# Substitutions in a minibinder directed at the MsrB domain of Streptococcus pyogenes

The target is the MsrB domain of peptide methionine sulfoxide reductase MsrA/MsrB from Streptococcus pyogenes serotype M3.

Target sequence: ATEIKAKLSADEYRVTQKNETEKAFSNRYWDSFDAGIYVDVVTGEPLFSSKDKFESGCGWPSFSRPISPDVVRYKEDKSFNMTRTEVRSRSGNSHLGHVFTDGPKDQGGLRYCINSLSITFIPK

Starting minibinder sequence: RSPAEVVRERLAALFGLDEELAGARTPEEALERMQEAFRRRGFTRRDIREAMKRRSGRLSGEAQEILATIAMQALSGQLSPEQPQALEALVRAQ

Co-folded model of the target and the binder:
Amino acid sequence: ATEIKAKLSADEYRVTQKNETEKAFSNRYWDSFDAGIYVDVVTGEPLFSSKDKFESGCGWPSFSRPISPDVVRYKEDKSFNMTRTEVRSRSGNSHLGHVFTDGPKDQGGLRYCINSLSITFIPK
Amino acid sequence: RSPAEVVRERLAALFGLDEELAGARTPEEALERMQEAFRRRGFTRRDIREAMKRRSGRLSGEAQEILATIAMQALSGQLSPEQPQALEALVRAQ
Repeated sequence: ATEIKAKLSADEYRVTQKNETEKAFSNRYWDSFDAGIYVDVVTGEPLFSSKDKFESGCGWPSFSRPISPDVVRYKEDKSFNMTRTEVRSRSGNSHLGHVFTDGPKDQGGLRYCINSLSITFIPK
Repeated sequence: RSPAEVVRERLAALFGLDEELAGARTPEEALERMQEAFRRRGFTRRDIREAMKRRSGRLSGEAQEILATIAMQALSGQLSPEQPQALEALVRAQ
């Protein structure tokens, strides 16, 4: 915790370690579609590919799937009297965001709604 | 004002649905009317994006995520019974 806090910006720490959600439409990757991969801001493990990124309209980077099924973990989130499925990184145990079933049907129907502060883009 | 009235007013203001949501007495009724209004007016994901981008800026990021998700689920016919309570909780968190 102390070492992670020293490595991350205050905002990155609050999002990844304290499960905050950054503002829609005011985050780094919500409208970026450059080719490359998105890695865990804490560990550098690849999490998402630009090939799976799509325009969801919700104001955060959205992906139809992780780069590999084993790089993320799922946790039930019952905050605000609502059941959502939280997505966390395997390697960093970072809060990434949530996954929903309203994604593109031709890509499996899932929408991984991810905080830009939880990931770093590595261009191809 | 009650949480239900605040929910109705915020949804109406956010999506331009003042007439459709006027008189909704519960969050459940407001959500049902919102979904029907989306269907009748032919709302798309782009309409949701423009509404959220334009009118949600004072909300916390988590509130924005919950509202965006409810709106996306309304477009897809996936509204759930728990969403009225989520909206009431958002009012309390604001």

All structures and outcomes described here are predicted by a model, and none has been measured experimentally.

## 1. Mutant p.Gly61Pro with p.Met72Phe

Both substitutions lie in helix 5 of the starting binder, the initial template. Gly61 grazes target Thr21, Glu22, Lys23 and Trp60, while Met72 rests against target Cys58 and Asp102. The mutant is probably inferior by the score and is set aside.

Pro61 presses against target Thr21 to Lys23, and Phe72 adds contacts with target Ser56, Gly57 and Arg111. Binder loop residues Gly57 and Leu59 lose their backbone hydrogen bonds to target Lys23. That loss may be costly, but this comparison cannot separate the substitutions.

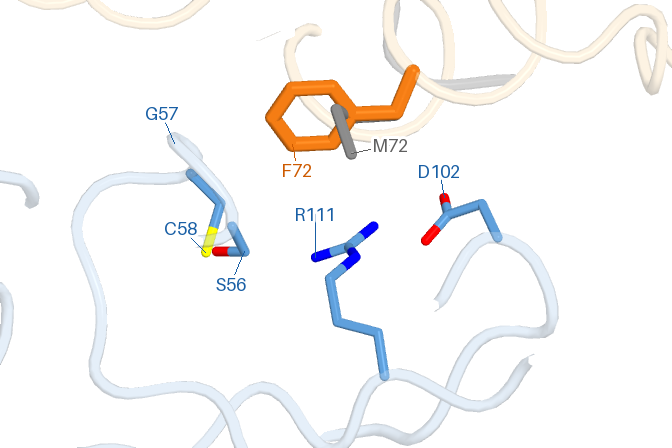
The p.Met72Phe substitution, with the old side chain in gray, the new in orange, and target Ser56, Gly57, Cys58, Asp102 and Arg111 in blue. The close-ups each come from a single predicted structure, whose polar contacts are dashed; the text goes by what most predictions agree on, which may be fewer bonds.

## 2. Mutant p.Thr69Tyr with p.Gln78Ile

Binder Thr69, in helix 5, contacts target Phe100 and hydrogen-bonds to target Arg111, while binder Gln78, in a loop, hydrogen-bonds to target Thr101. Replacing them with tyrosine and isoleucine is predicted to boost binding, and this mutant becomes the template.

Tyr69 lies against target Met82, Phe100 and Asp102, whereas Ile78 has no persistent partner on the target. The original hydrogen bonds are gone, so aromatic packing against methionine and phenylalanine plausibly outweighs them, although the gain can be assigned only to the pair.

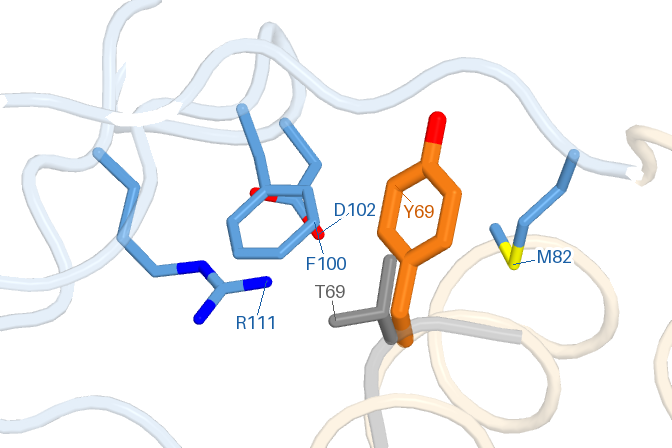
The p.Thr69Tyr substitution beside target Met82, Phe100, Asp102 and Arg111.

## 3. Mutant p.Gly61Pro

Proline alone now replaces binder Gly61, which lightly brushes target Thr21 to Lys23 and Trp60. By the score the result is inferior, and the template stands.

Pro61 makes fuller contact with target Thr21 to Lys23, but the neighboring binder Glu62 loses its salt bridge to target Arg84. Proline adds bulk and restricts the backbone, and either effect could disturb how this end of helix 5 sits.

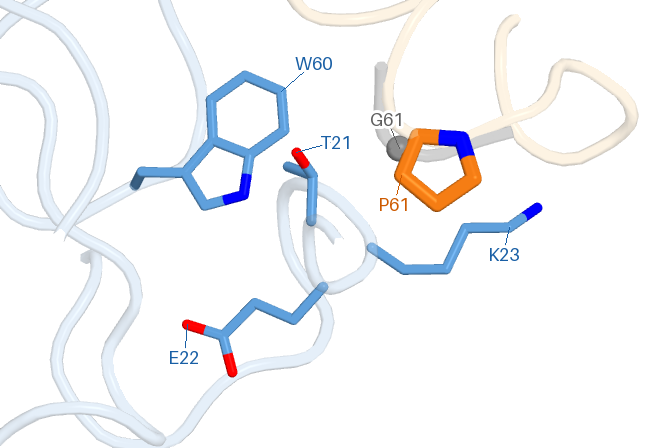
The p.Gly61Pro substitution with target Thr21, Glu22, Lys23 and Trp60.

## 4. Mutant p.Ala68Ser with p.Met72Leu

In helix 5 of the template, Ala68 only skims target Cys58, and Met72 skims target Cys58 and Asp102. Substituting serine and leucine leaves predicted binding essentially unchanged, and neither is retained.

Ser68 makes faint contact with target Cys58 and Trp60, and Leu72 is as loosely engaged as the methionine. The pair apparently neither builds nor removes an important interaction.

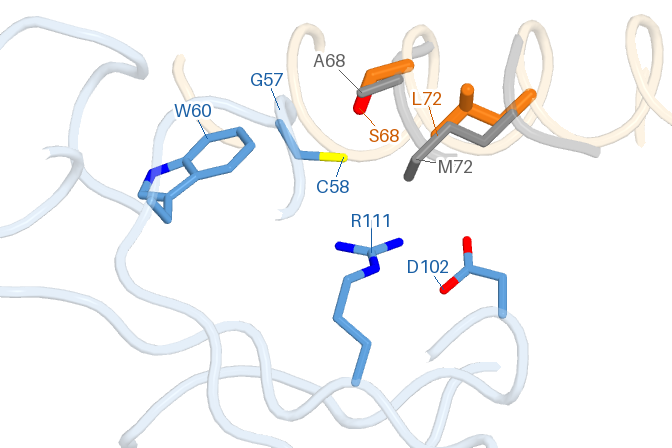
The p.Met72Leu and p.Ala68Ser substitutions near target Gly57, Cys58, Trp60, Asp102 and Arg111.

## 5. Mutant p.Met52Arg with p.Tyr69Thr

Arginine replaces binder Met52, which lies against target Phe25 from helix 4, and threonine replaces binder Tyr69, which covers target Met82, Phe100 and Asp102. This combination is far inferior by the score and is discarded.

The model can no longer place the binder reliably, so new contacts cannot be interpreted. Both substitutions exchange a packing side chain for a more polar one, and either or both could be responsible.

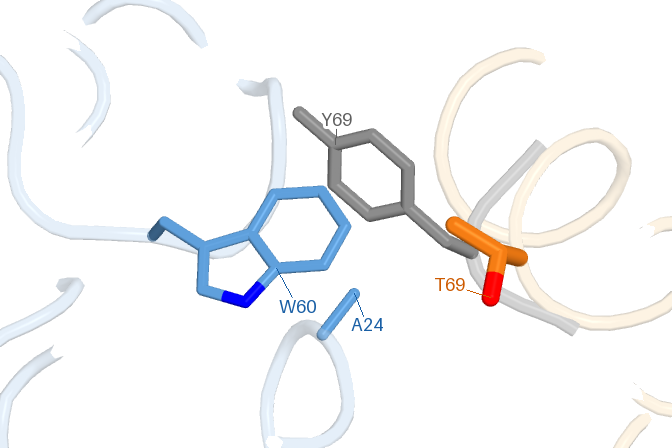
The p.Tyr69Thr substitution, with the template laid onto the new pose and target Ala24 and Trp60 drawn.

## 6. Mutant p.Arg45Phe

Binder Arg45, in helix 4, makes only marginal contact with target Asp102. With phenylalanine in its place, the mutant is about level with the template by the score, so arginine stays.

Phe45 settles against target Glu55, Ser56 and Gly57, and binder Arg46 gains a salt bridge to target Glu55. These additions bring no evident benefit, perhaps because this polar loop offers an aromatic ring little hydrophobic surface.

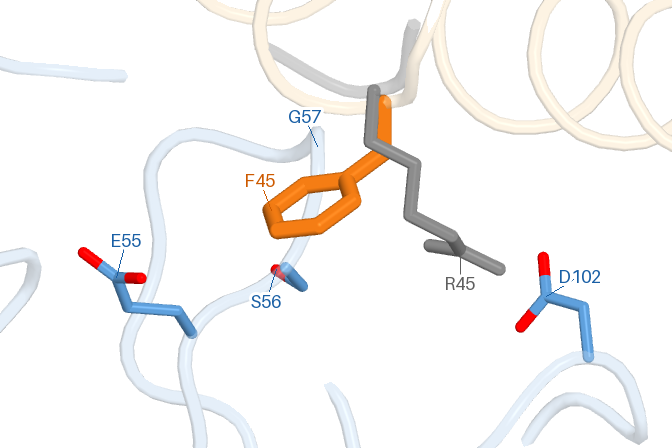
The p.Arg45Phe substitution alongside target Glu55, Ser56, Gly57 and Asp102.

## 7. Mutant p.Gln64Val

Binder Gln64, in helix 5, contacts target Ala24 and Trp60 and hydrogen-bonds to the backbone of that alanine. Valine here is predicted to diminish binding and is not adopted.

Val64 still touches both residues, but its side chain cannot form a hydrogen bond. Binder Arg49 also loses its salt bridge to target Glu55, and binder Leu59 its backbone bond to target Lys23. The glutamine amide probably helps hold this region in register, and valine's poorer suitability for helices may add to the cost.

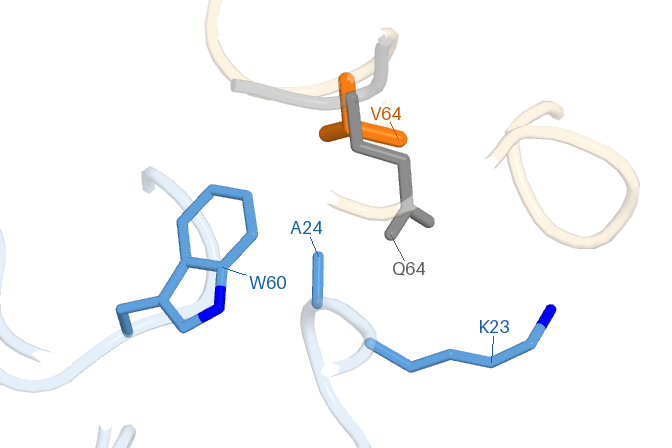
The p.Gln64Val substitution with target Lys23, Ala24 and Trp60.

## 8. Mutant p.Gly61Trp

Tryptophan replaces binder Gly61, which sits at the edge of contact with target Thr21 to Lys23 and Trp60. Predicted binding is greatly diminished, and the template keeps its glycine.

Trp61 spreads across target Thr21 to Ala24, while binder Gly57 and Leu59 lose their backbone hydrogen bonds to target Lys23. Together with the proline result, this suggests that glycine permits a close approach that larger residues disturb, even as they add contacts of their own.

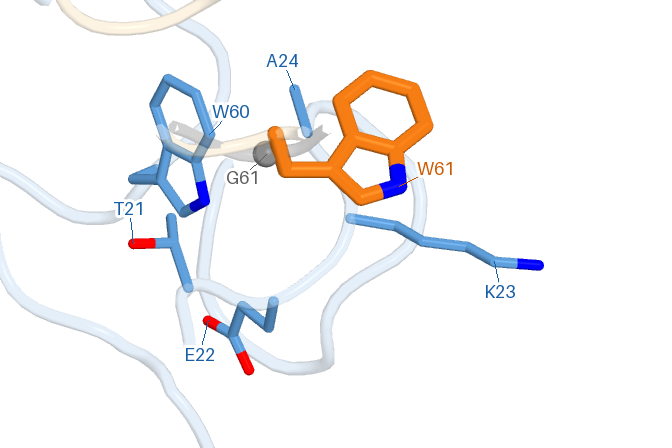
The p.Gly61Trp substitution beside target Thr21, Glu22, Lys23, Ala24 and Trp60.

## 9. Mutant p.Glu65His with p.Gln85Tyr

Binder Glu65, in helix 5, sits among target Trp60, His98 and Phe100, forming a hydrogen bond to that histidine and a salt bridge to target Arg84. Binder Gln85, in helix 6, grazes target Phe80 and Asn81. Changing them to histidine and tyrosine gives a mutant that is far inferior by the score, and it is dropped.

His65 keeps similar neighbors and hydrogen-bonds to target Arg84, but the salt bridge and the bond to target His98 disappear. Tyr85 contacts target Asn81 and bonds to it through the backbone. Loss of the well-paired carboxylate is the likeliest cause, although neither substitution is tested alone.

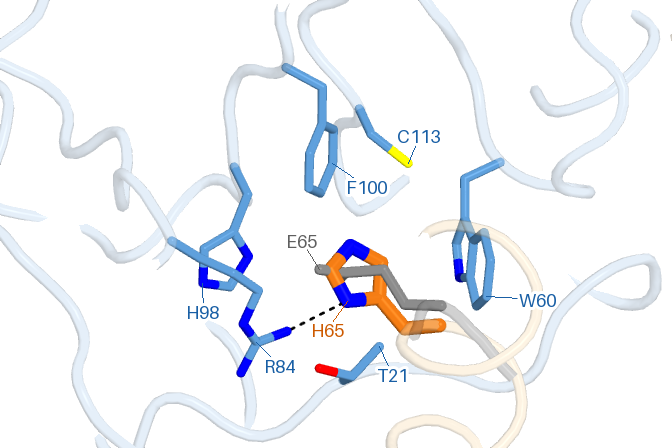
The p.Glu65His substitution among target Thr21, Trp60, Arg84, His98, Phe100 and Cys113.

## 10. Mutant p.Ala89Leu

Binder Ala89, in helix 6, rests on target Phe80. Enlarging it to leucine is predicted to diminish binding, so alanine remains.

Leu89 reaches target Asn81 as well as Phe80. Across the interface, however, binder Arg49 and Met52 lose contact with target Phe25, and that arginine loses its salt bridge to target Glu55. The added bulk may shift the binder at the expense of helix 4.

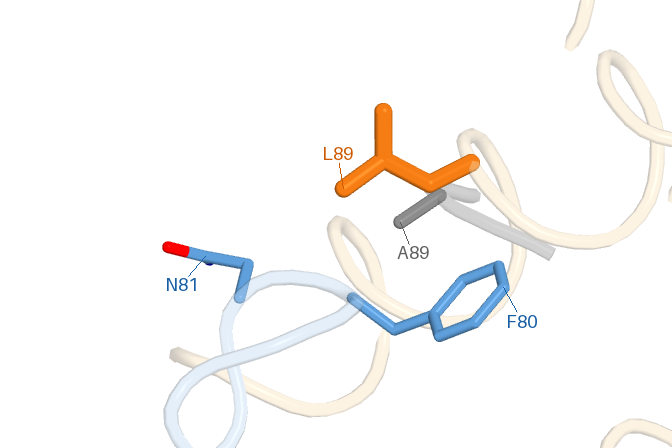
The p.Ala89Leu substitution next to target Phe80 and Asn81.

## 11. Mutant p.Met52Gln with p.Glu82Asp

Glutamine replaces binder Met52, the helix 4 partner of target Phe25, and aspartate replaces binder Glu82, which touches target Met82 from helix 6. The pair proves inferior by the score and is not carried forward.

Both contacts survive, and Asp82 adds a hydrogen bond to the backbone of target Thr83, so these contacts do not readily explain the result. A polar amide may suit the target's phenyl ring less well than methionine does, but that effect is not isolated.

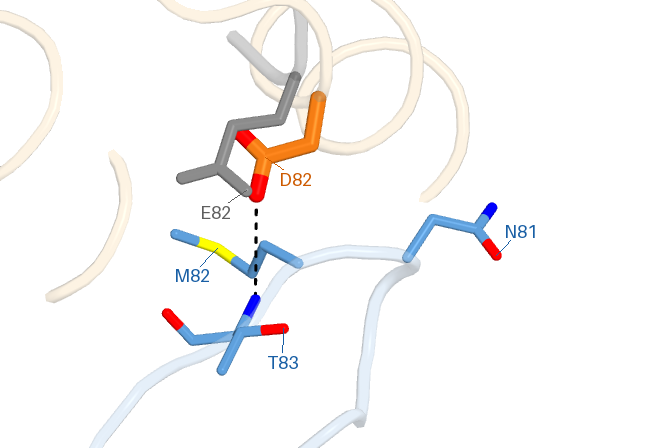
The binder's p.Glu82Asp substitution with target Asn81, Met82 and Thr83.

## 12. Mutant p.Met72Phe

Phenylalanine alone replaces binder Met72, which lightly contacts target Cys58 and Asp102. The mutant is superior by the score and becomes the template, with Tyr69 and Ile78 retained.

Phe72 lies against target Gly57, Cys58 and Arg111. Binder Arg45 gains a salt bridge to target Asp102 and a hydrogen bond to the backbone of target Ser56, though it also nears the like-charged target Arg111. These changes may contribute without being essential. In hindsight, proline is the likelier liability in mutant 1.

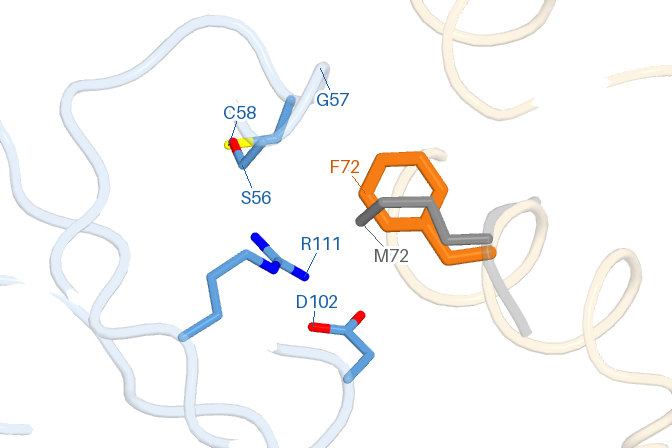
The p.Met72Phe substitution amid target Ser56, Gly57, Cys58, Asp102 and Arg111.

## 13. Mutant p.Tyr69Thr

Binder Tyr69, now in contact with target Met82 and Phe100, reverts to threonine. The reversion is predicted to diminish binding sharply, and tyrosine is kept.

No dependable binding arrangement emerges. This single substitution shows that the template relies on Tyr69, plausibly as an aromatic anchor, and the same loss could account for mutant 5. The starting design has defined contacts with Thr69, but it also carries Met72 and Gln78, so the severity may depend on context.

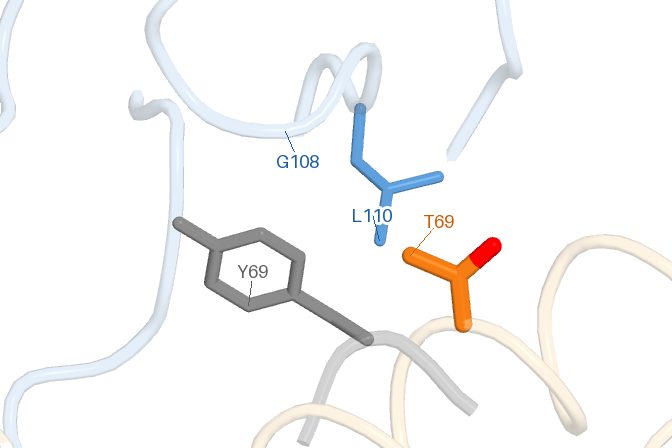
The p.Tyr69Thr substitution, with the template superimposed on the new pose and target Gly108 and Leu110 drawn.

## 14. Mutant p.Phe72Thr

Threonine replaces binder Phe72, whose ring meets target Gly57, Cys58 and Arg111. By the score the two designs are comparable, and the template is unchanged.

Thr72 only grazes target Asp102, and binder Arg45 loses its bonds to target Ser56 and Asp102. In possible compensation, that arginine no longer lies near target Arg111, and binder Tyr69 regains contact with target Asp102. The ring appears dispensable, so packing alone does not explain the preferences at this position.

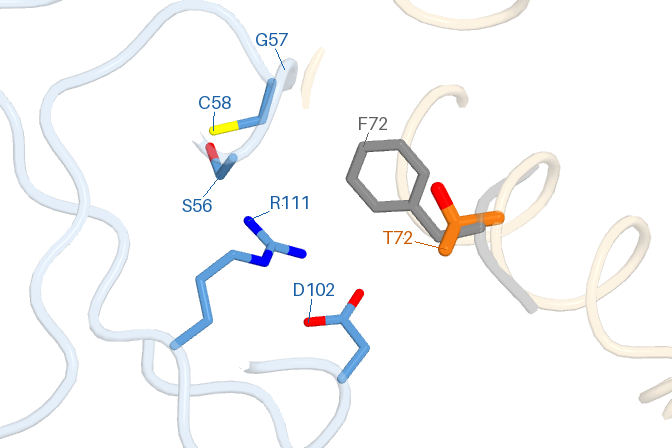
The p.Phe72Thr substitution with target Ser56, Gly57, Cys58, Asp102 and Arg111.

## 15. Mutant p.Phe72Asn

The same binder Phe72, set against target Gly57, Cys58 and Arg111, is changed to asparagine. This mutant is inferior by the score, and phenylalanine stays.

Asn72 makes only glancing contact with target Gly57, Asp102 and Arg111, and binder Arg45 again loses its bonds. Threonine incurs similar losses without a penalty, so they cannot be the whole explanation. Asparagine's greater polarity may matter.

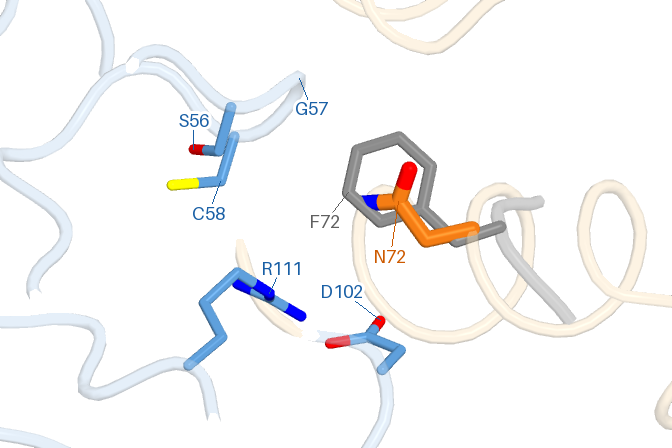
The p.Phe72Asn substitution near target Ser56, Gly57, Cys58, Asp102 and Arg111.

## 16. Mutant p.Glu62Asp

Binder Glu62, in helix 5, contacts target Phe80 and forms a salt bridge with target Arg84, but lies close to the like-charged target Asp77. Shortening it to aspartate is predicted to boost binding slightly, and the substitution is kept.

Asp62 preserves the salt bridge and the contact with target Phe80, hydrogen-bonds to target Thr21, and is no longer close to target Asp77. The shorter side chain probably retains the useful attraction while easing repulsion.

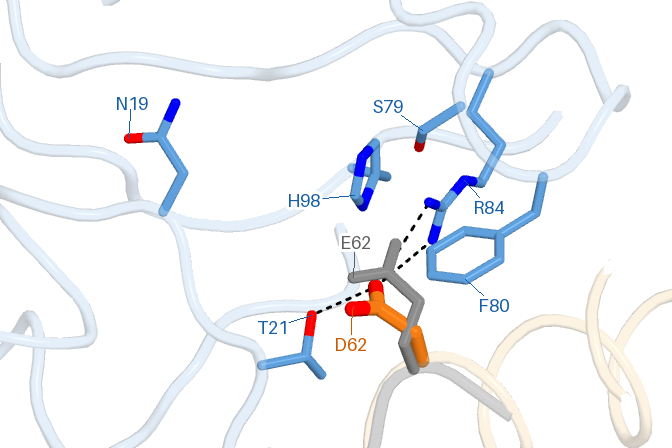
The p.Glu62Asp substitution among target Asn19, Thr21, Ser79, Phe80, Arg84 and His98.

## Final design and target preferences

The best design carries p.Glu62Asp, p.Thr69Tyr, p.Met72Phe and p.Gln78Ile. It is far superior to the starting design by the score, and its interface is predicted with confidence.

Final sequence: RSPAEVVRERLAALFGLDEELAGARTPEEALERMQEAFRRRGFTRRDIREAMKRRSGRLSGDAQEILAYIAFQALSGILSPEQPQALEALVRAQ

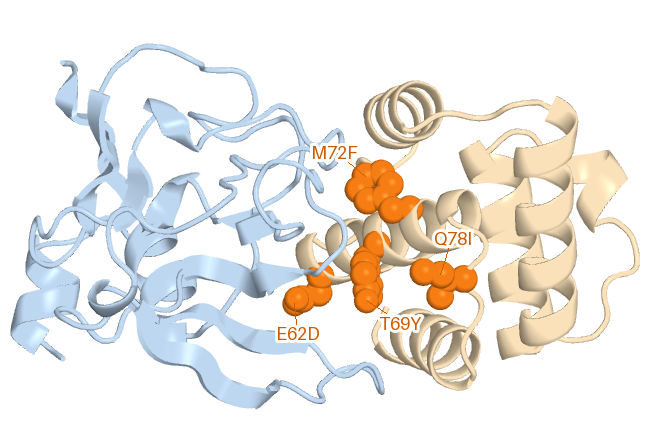
The final complex, with the target in pale blue, the binder in pale orange, and side chains that differ from the start as orange spheres.

The predictions favor an interface centered on binder helix 5, with an aromatic Tyr69 against target Met82 and Phe100. They favor acidic residues at binder positions 62 and 65 facing target Arg84, with aspartate slightly preferred at 62, although the evidence for Glu65 comes from a paired substitution. Binder Gln64 supplies an amide for the backbone of target Ala24. At binder position 72, phenylalanine is preferred to methionine or asparagine, though threonine does about as well.

On the flanks, the favored design keeps binder Arg49 and Met52 against target Phe25, and a small Ala89 against target Phe80. The predictions argue against proline or bulk at binder position 61, leucine at 89, valine at 64 and a return to threonine at 69. Added contact tends not to pay when it disturbs the backbone hydrogen bonds to target Lys23 or the salt bridges to target Glu55 and Arg84.